The target is a bacterial acetolactate synthase small subunit C-terminal domain-containing protein.

Target sequence: MNQPKSTLTRELALVRVITDCQEDALRVVGAWSGRLIELSESYFTVELSATPDRVSGFLERLADHGQVTVVRSGALSLG

Starting nanobody, numbered sequentially along its chain: QVQLVESGGGLVQAGGSLRLSCAASGYTPGIVANGWYRQAPGKERELVAGIFTDNGKTYYADSVKGRFTISRDNAKNTVYLQMNSLKPEDTAVYYCAAIVRDGGLYRYWGQGTQVTVSS

Predicted structure:
């Protein structure tokens, strides 16, 4: 396999979570390798760098635990 | 698997200062953030200040901005809360916390130290 055709696709997401269940939300963040970047009394903010599909999955799991606001960079491809 | 020990609490007059310390032991390389929380009688525990280990970014509750300073001594695995211009409404039990990455993200708590501000 001398010239594999693959695309390295990444997306950066900044995700704010308002939650009454912070411990459950933190477990999701850890399980998805999110990086905690902001702490506040009523919310926290996470940075995730992953494929667009994985970012979408992360947002779905976080939504189980609170209100989610996100800004997504859009896919960046190196191919 | 992180143990946290607070110290530095006590009785102080309004306008005074205290410095809280929180020494961490155990799996300390996994600590990604430290925080100070407080709980006054009859109130919920609230986040007062936080600091991230990788870049030193800080957070402060509005009620303490300009009066409290969080800092961290990486060599000692110790986090501090310098509390200046103390007010009676700062009276609470103060808890140190650490957020640790160890396969997941987990928050650990110290036992708390009492701060009482008299008028």

All structures and outcomes here are computed predictions, and experiments could show something different.

## Trial 1: F52V, Y59G, L105M

Problem: Will the target be bound less tightly after F52V and Y59G in CDR2 and L105M in CDR3?

Solution: No, more tightly in the prediction, and this becomes the parent for subsequent trials. Val52 keeps the target's Leu36–Glu38 strand but releases Leu39, Gly59 loses a hydrogen bond to target Glu41's backbone, and Met105 still covers target Leu26 and Val29. New hydrogen bonds, from binder Tyr37 to target Gln22 and binder Asn55 to target Ile37's backbone, may compensate. No single substitution can be credited.

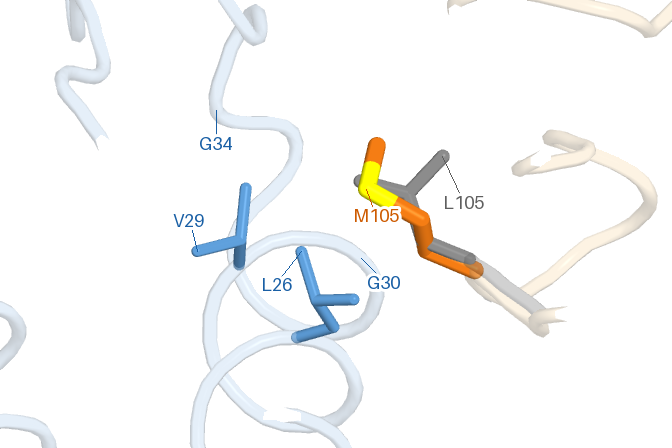
L105M by target Leu26, Val29, Gly30 and Gly34, with the old side chain gray, the new orange and the target blue. These views use one predicted model apiece and draw its polar contacts as dashes; the discussion ignores those that don't recur across predictions.

## Trial 2: G50L

Problem: After G50L in CDR2, does binding go down?

Solution: Yes, predicted binding goes down. Glycine only grazes target Leu39, whereas leucine presses against Leu39 and Ser40. Binder Leu47 loses its own hold on Leu39, which suggests crowding.

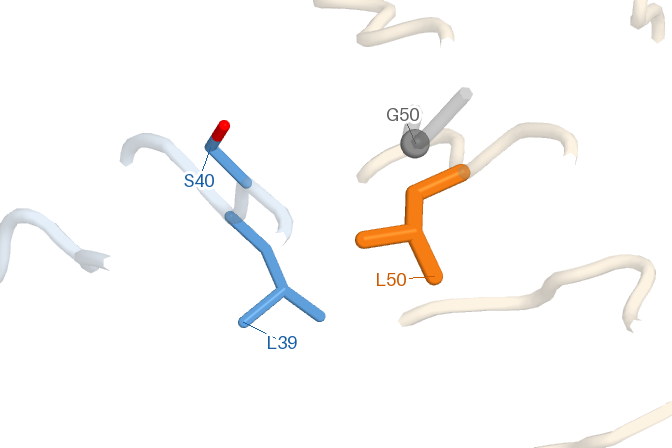
G50L beside target Leu39 and Ser40.

## Trial 3: V52W

Problem: Does V52W damage binding?

Solution: It does; modelled binding suffers badly, and the nanobody cannot be placed reliably. Tryptophan is probably too large for valine's seat on the target strand.

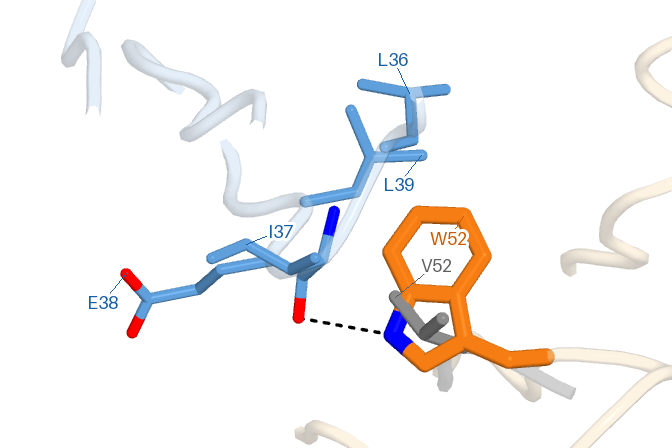
V52W with target Leu36 through Leu39.

## Trial 4: K57H, I99L, M105W

Problem: Will the grip loosen with K57H in CDR2 and I99L and M105W in CDR3?

Solution: Yes, it is predicted to loosen. His57 adds a hydrogen bond to target Glu38, and Trp105 spreads onto target Gly30, Gly34 and Leu36. Leu99, however, gives up isoleucine's packing against target Leu36 and Leu39, which may outweigh those gains.

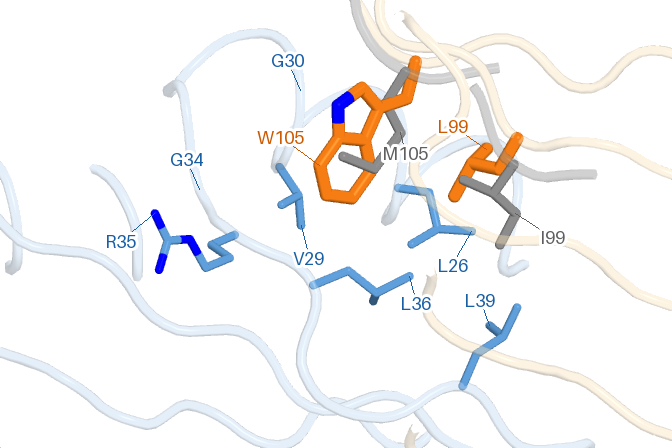
M105W and I99L near target Leu26, Val29, Leu36 and Leu39.

## Trial 5: D54S, K57N, G103S

Problem: Does binding fall after D54S and K57N in CDR2 and G103S in CDR3?

Solution: Yes, computed binding falls. Ser54 forfeits aspartate's salt bridge to target Arg35, Asn57 trades packing on target Glu38 for a hydrogen bond to Ile37's backbone, and Ser103 finds no lasting partner. The lost charge pair is one plausible cause.

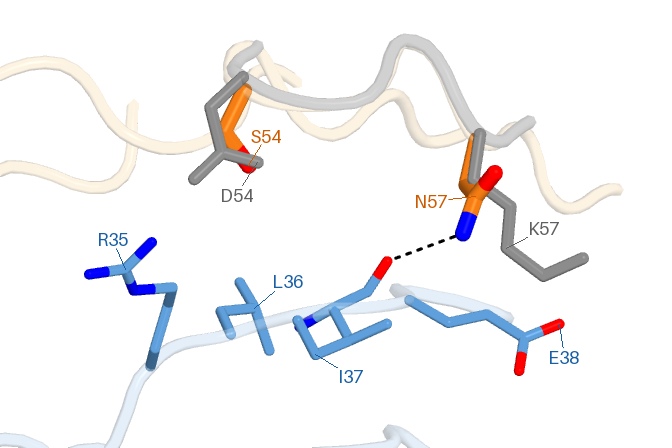
K57N and D54S along target Arg35 through Glu38.

## Trial 6: M105L

Problem: Does the reversion M105L harm binding?

Solution: It doesn't; predicted binding is about the same, and the parent keeps methionine. Both side chains lie against Leu26 and Val29 of the target helix, and leucine's added contact with Gly30 brings no evident benefit.

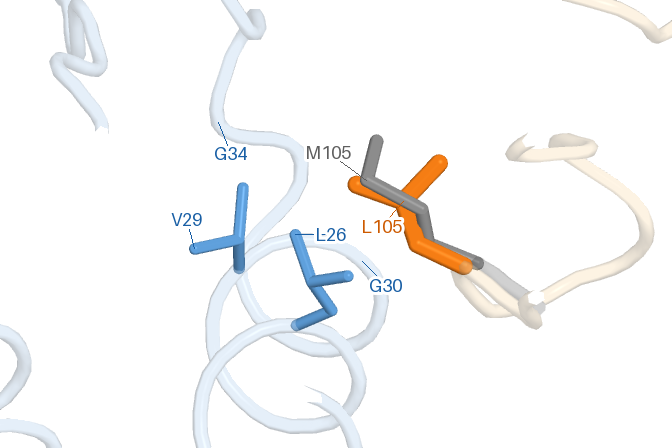
M105L with target Leu26, Val29, Gly30 and Gly34.

## Trial 7: N34M, D54Q, G104Y

Problem: Will the target be held less tightly after N34M in CDR1, D54Q in CDR2 and G104Y in CDR3?

Solution: Yes, less tightly, as modelled. Gln54 replaces the salt bridge to target Arg35 with a hydrogen bond and packing, while Met34 makes no stable contact. Tyr104 reaches target Ala31, but perhaps cannot make up for binder Leu47 and Ile99 releasing target Leu39 and Leu26, respectively.

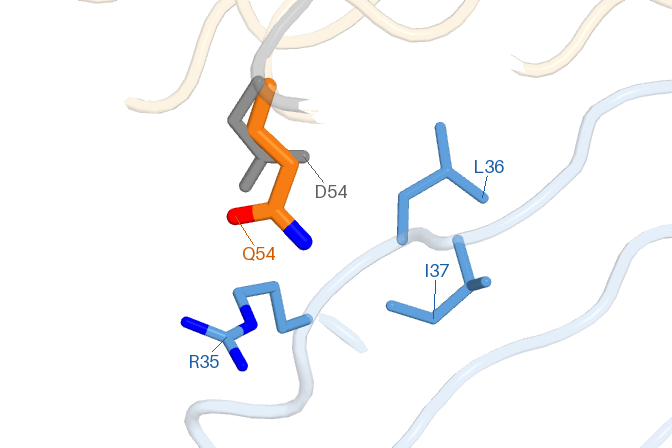
D54Q near target Arg35, Leu36 and Ile37.

## Trial 8: D54E

Problem: After D54E, does binding drop?

Solution: No, it is expected to stay roughly level, and Asp54 is retained. Glutamate preserves the salt bridge with target Arg35, so charge seems to matter more than length.

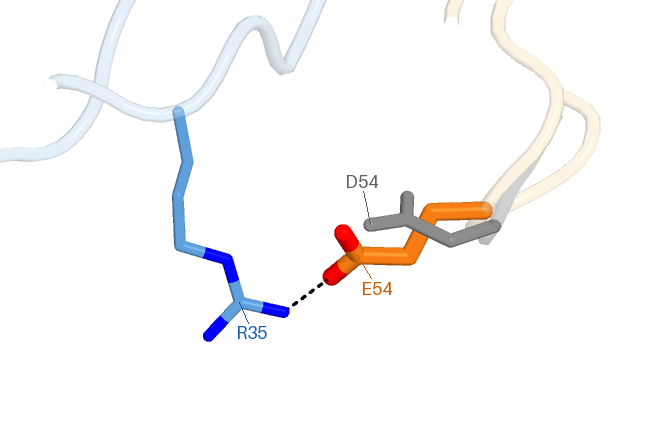
D54E beside target Arg35.

## Trial 9: G50K, G59A, R101N

Problem: Do G50K and G59A in CDR2, with R101N in CDR3, impair binding?

Solution: They do; predicted binding suffers greatly, with no trustworthy pose. Lysine may not fit beside target Leu39, and replacing Arg101 risks its hydrogen bond to target Gly34's backbone, but the effects cannot be separated.

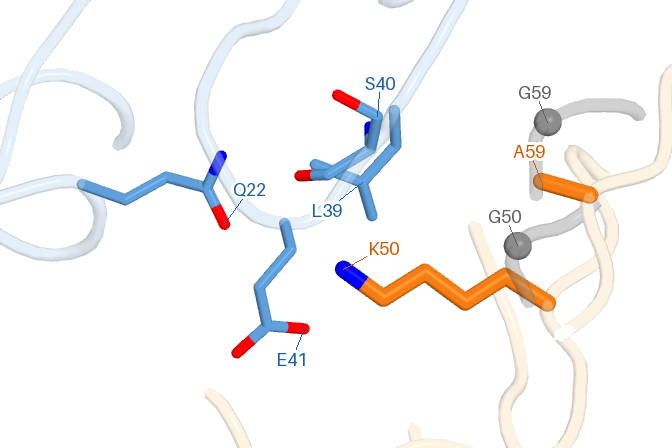
G50K and G59A with target Gln22, Leu39, Ser40 and Glu41.

## Trial 10: N34W

Problem: Will N34W make binding less tight?

Solution: No, it is about equally tight in the prediction, and Asn34 stays. Both side chains merely brush target Leu39, so the extra bulk apparently adds little to the interface.

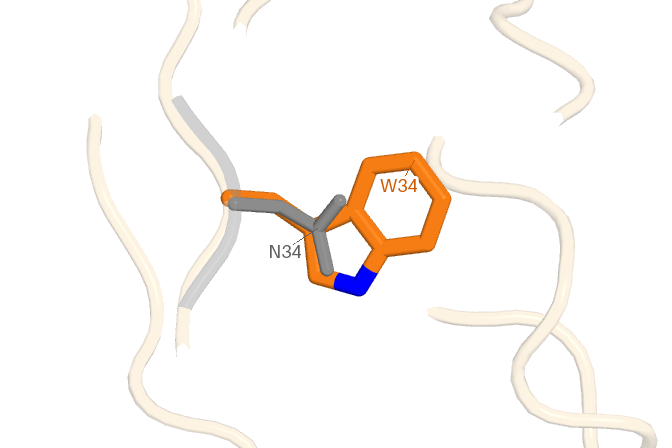
N34W, with no target residue near enough to draw.

## Trial 11: G59F

Problem: Does binding decline after G59F?

Solution: No, predicted binding rises instead, making this the new parent. Where glycine hardly reaches the target, phenylalanine rests on its Ser40 and Glu41, and binder Arg101 gains a hydrogen bond to target Gly30's backbone. These gains seem to outweigh losses such as binder Leu47's contact with target Leu39.

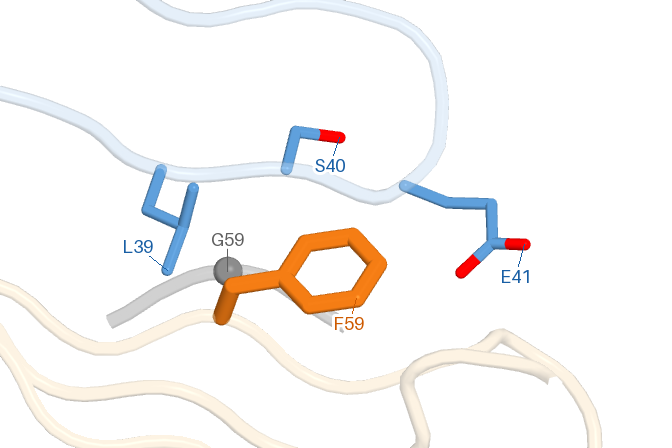
G59F by target Leu39, Ser40 and Glu41.

## Trial 12: F59G, Y106N, R107M

Problem: Does F59G, together with Y106N and R107M in CDR3, damage binding?

Solution: It doesn't; computed binding improves, and all three carry forward. Gly59 surrenders the ring's packing, and Asn106 largely withdraws from target Arg27. Met107 swaps arginine's hydrogen bond to target Gln22 and salt bridge to Glu23 for packing against Glu23 and Leu26, so a nonpolar chain may suit this helix. With glycine restored, the advance over Trial 1 belongs to the CDR3 pair, though neither is isolated.

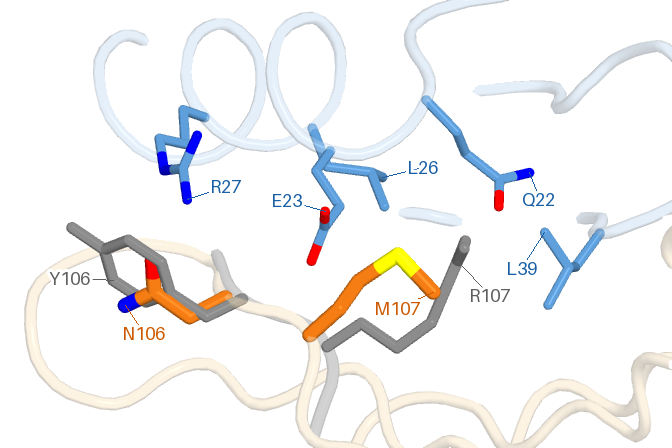
R107M and Y106N near target Gln22, Glu23, Leu26 and Arg27.

## Trial 13: G50D

Problem: Will the target be bound less tightly after G50D?

Solution: Yes, far less tightly by prediction. Aspartate lies against target Leu39, probably burying a charge beside a greasy side chain, and binder Val52 slips off target Leu36.

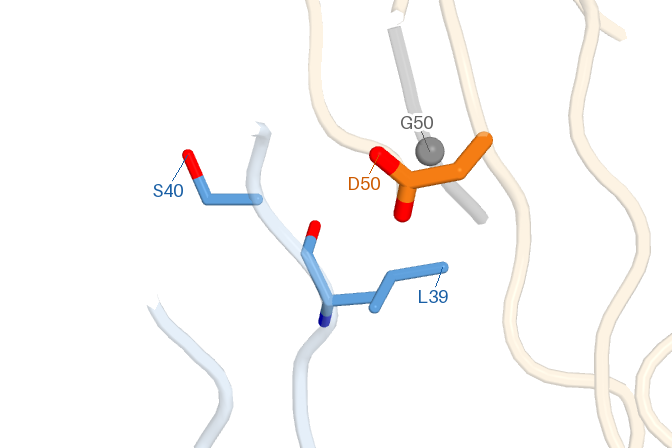
G50D next to target Leu39 and Ser40.

## Trial 14: V32T, G35R, V52T

Problem: After V32T and G35R in CDR1, plus V52T, does binding go down?

Solution: Yes, modelled binding goes down sharply, leaving the pose uncertain. The threonines bring polarity where valines sat near target Leu36, and arginine may lack room in place of binder Gly35. No reliable contacts are available to settle the cause.

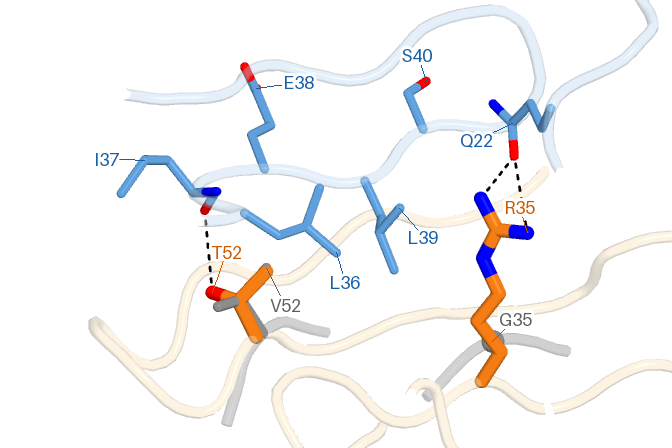
V52T and G35R with target Gln22 and Leu36 through Ser40.

## Trial 15: G35M, R101A, M105T

Problem: Do G35M, R101A and M105T hurt binding?

Solution: They do; predicted binding suffers severely, and no dependable pose emerges. Alanine cannot supply arginine's side-chain hydrogen bonding near target Gly34, and threonine offers the target helix less nonpolar surface. Either could contribute, as could bulk at binder position 35.

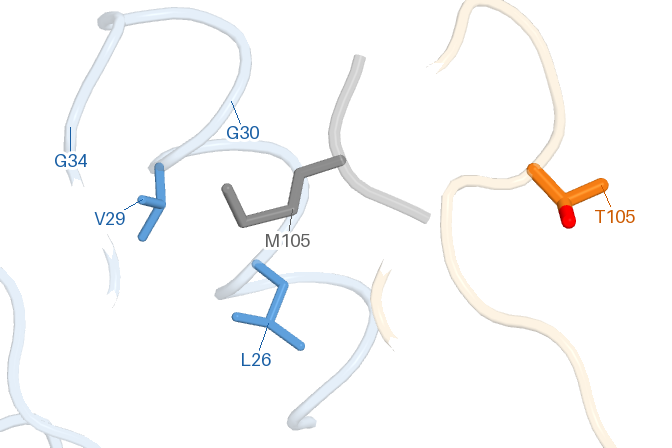
M105T, overlaid on the parent's pose, with target Leu26, Val29, Gly30 and Gly34.

## Trial 16: N34D, V52L, D54R

Problem: Will N34D, V52L and D54R loosen the hold on the target?

Solution: Yes, the computed hold is much looser. Asp54 only skims target Arg35 in this parent, but Arg54 puts a like charge near it, probably causing repulsion. Leu52 loses target Glu38, binder Asn55 and Lys57 lose their strand contacts, and Asp34 remains peripheral.

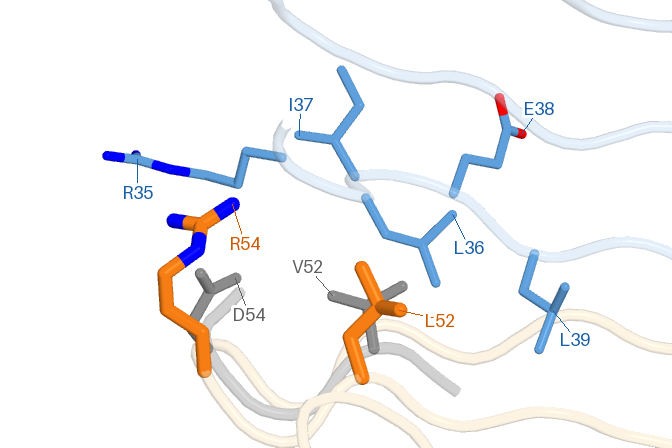
V52L and D54R along target Arg35 through Leu39.

## Trial 17: G50F

Problem: Does binding decrease after G50F?

Solution: Yes, predicted binding falls steeply, without a convincing pose. As with leucine and aspartate, the gap beside target Leu39 appears too narrow.

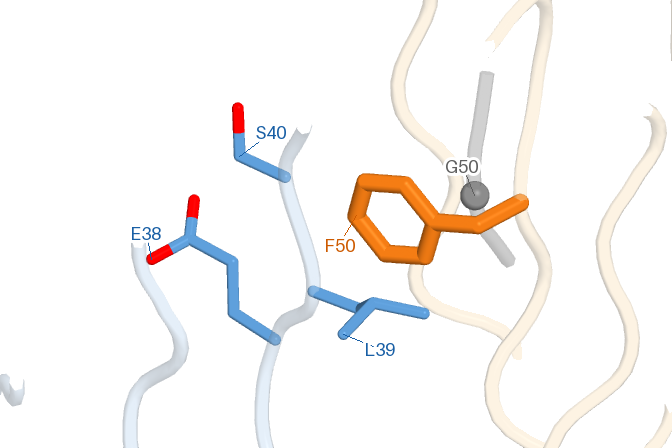
G50F by target Glu38, Leu39 and Ser40.

## Trial 18: G35S, D54P, N106K

Problem: Do G35S, D54P and N106K damage binding?

Solution: They do; modelled binding suffers heavily. Pro54 and Lys106 lose faint contacts with target Arg35 and Arg27, Ser35 grazes target Leu39, and binder Ile99 leaves that leucine. These modest changes hardly explain the drop; proline might distort CDR2.

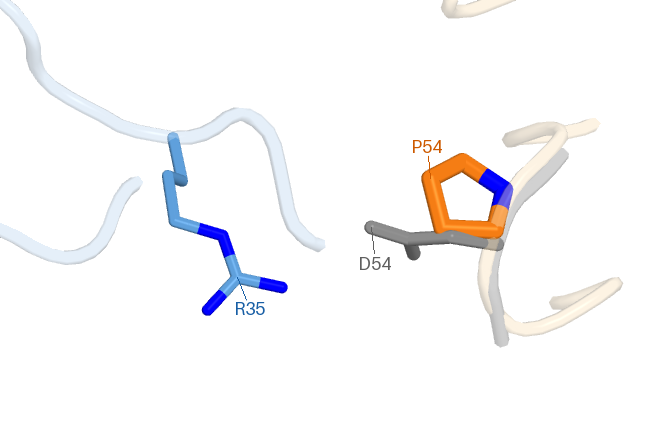
D54P near target Arg35.

## Trial 19: I99L

Problem: Will binding be less tight with I99L alone?

Solution: Yes, it is predicted to be less tight. As in Trial 4, leucine keeps target Leu26 but misses Leu36 and Leu39. Isoleucine's branching seems better shaped to bridge the target's helix and strand.

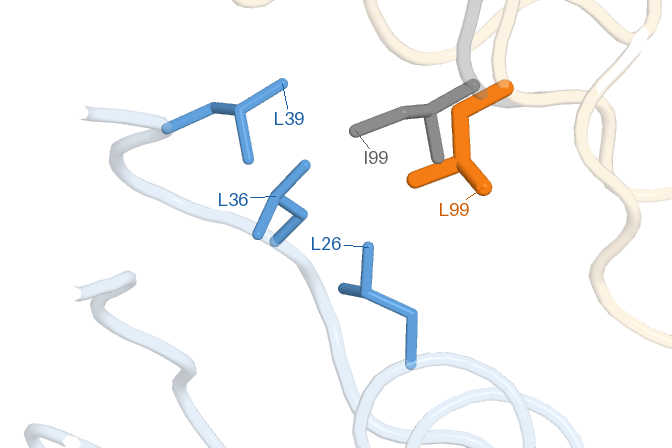
I99L among target Leu26, Leu36 and Leu39.

## What this target wants

The best design comes from Trial 12 and carries F52V, Y59G, L105M, Y106N and R107M. It is predicted to bind far better than the start, with moderate confidence in its interface.

Final sequence: QVQLVESGGGLVQAGGSLRLSCAASGYTPGIVANGWYRQAPGKERELVAGIVTDNGKTGYADSVKGRFTISRDNAKNTVYLQMNSLKPEDTAVYYCAAIVRDGGMNMYWGQGTQVTVSS

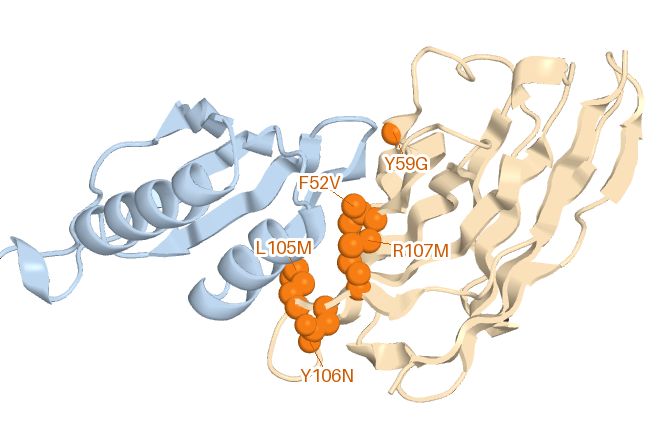
The final complex, with the target pale blue, the binder pale orange and side chains changed from the start as orange spheres.

The predictions favor nonpolar cover for the target's Leu26, Val29, Leu36 and Leu39. On the binder, that means Leu47, a compact valine at 52, isoleucine at 99, and methionine or leucine at 105. Met107 is favored in combination with Asn106, and phenylalanine at 59 helps where tested alone. Around this patch, binder Tyr37, Asn55, Arg101 and Trp109 supply hydrogen bonds, and an acidic residue at 54 suits target Arg35.

The predictions also favor keeping binder Gly50 and avoiding tryptophan at 52. More tentatively, since these come only with other substitutions, they argue against a positive charge at 54 and against replacing binder Gly35 or Arg101.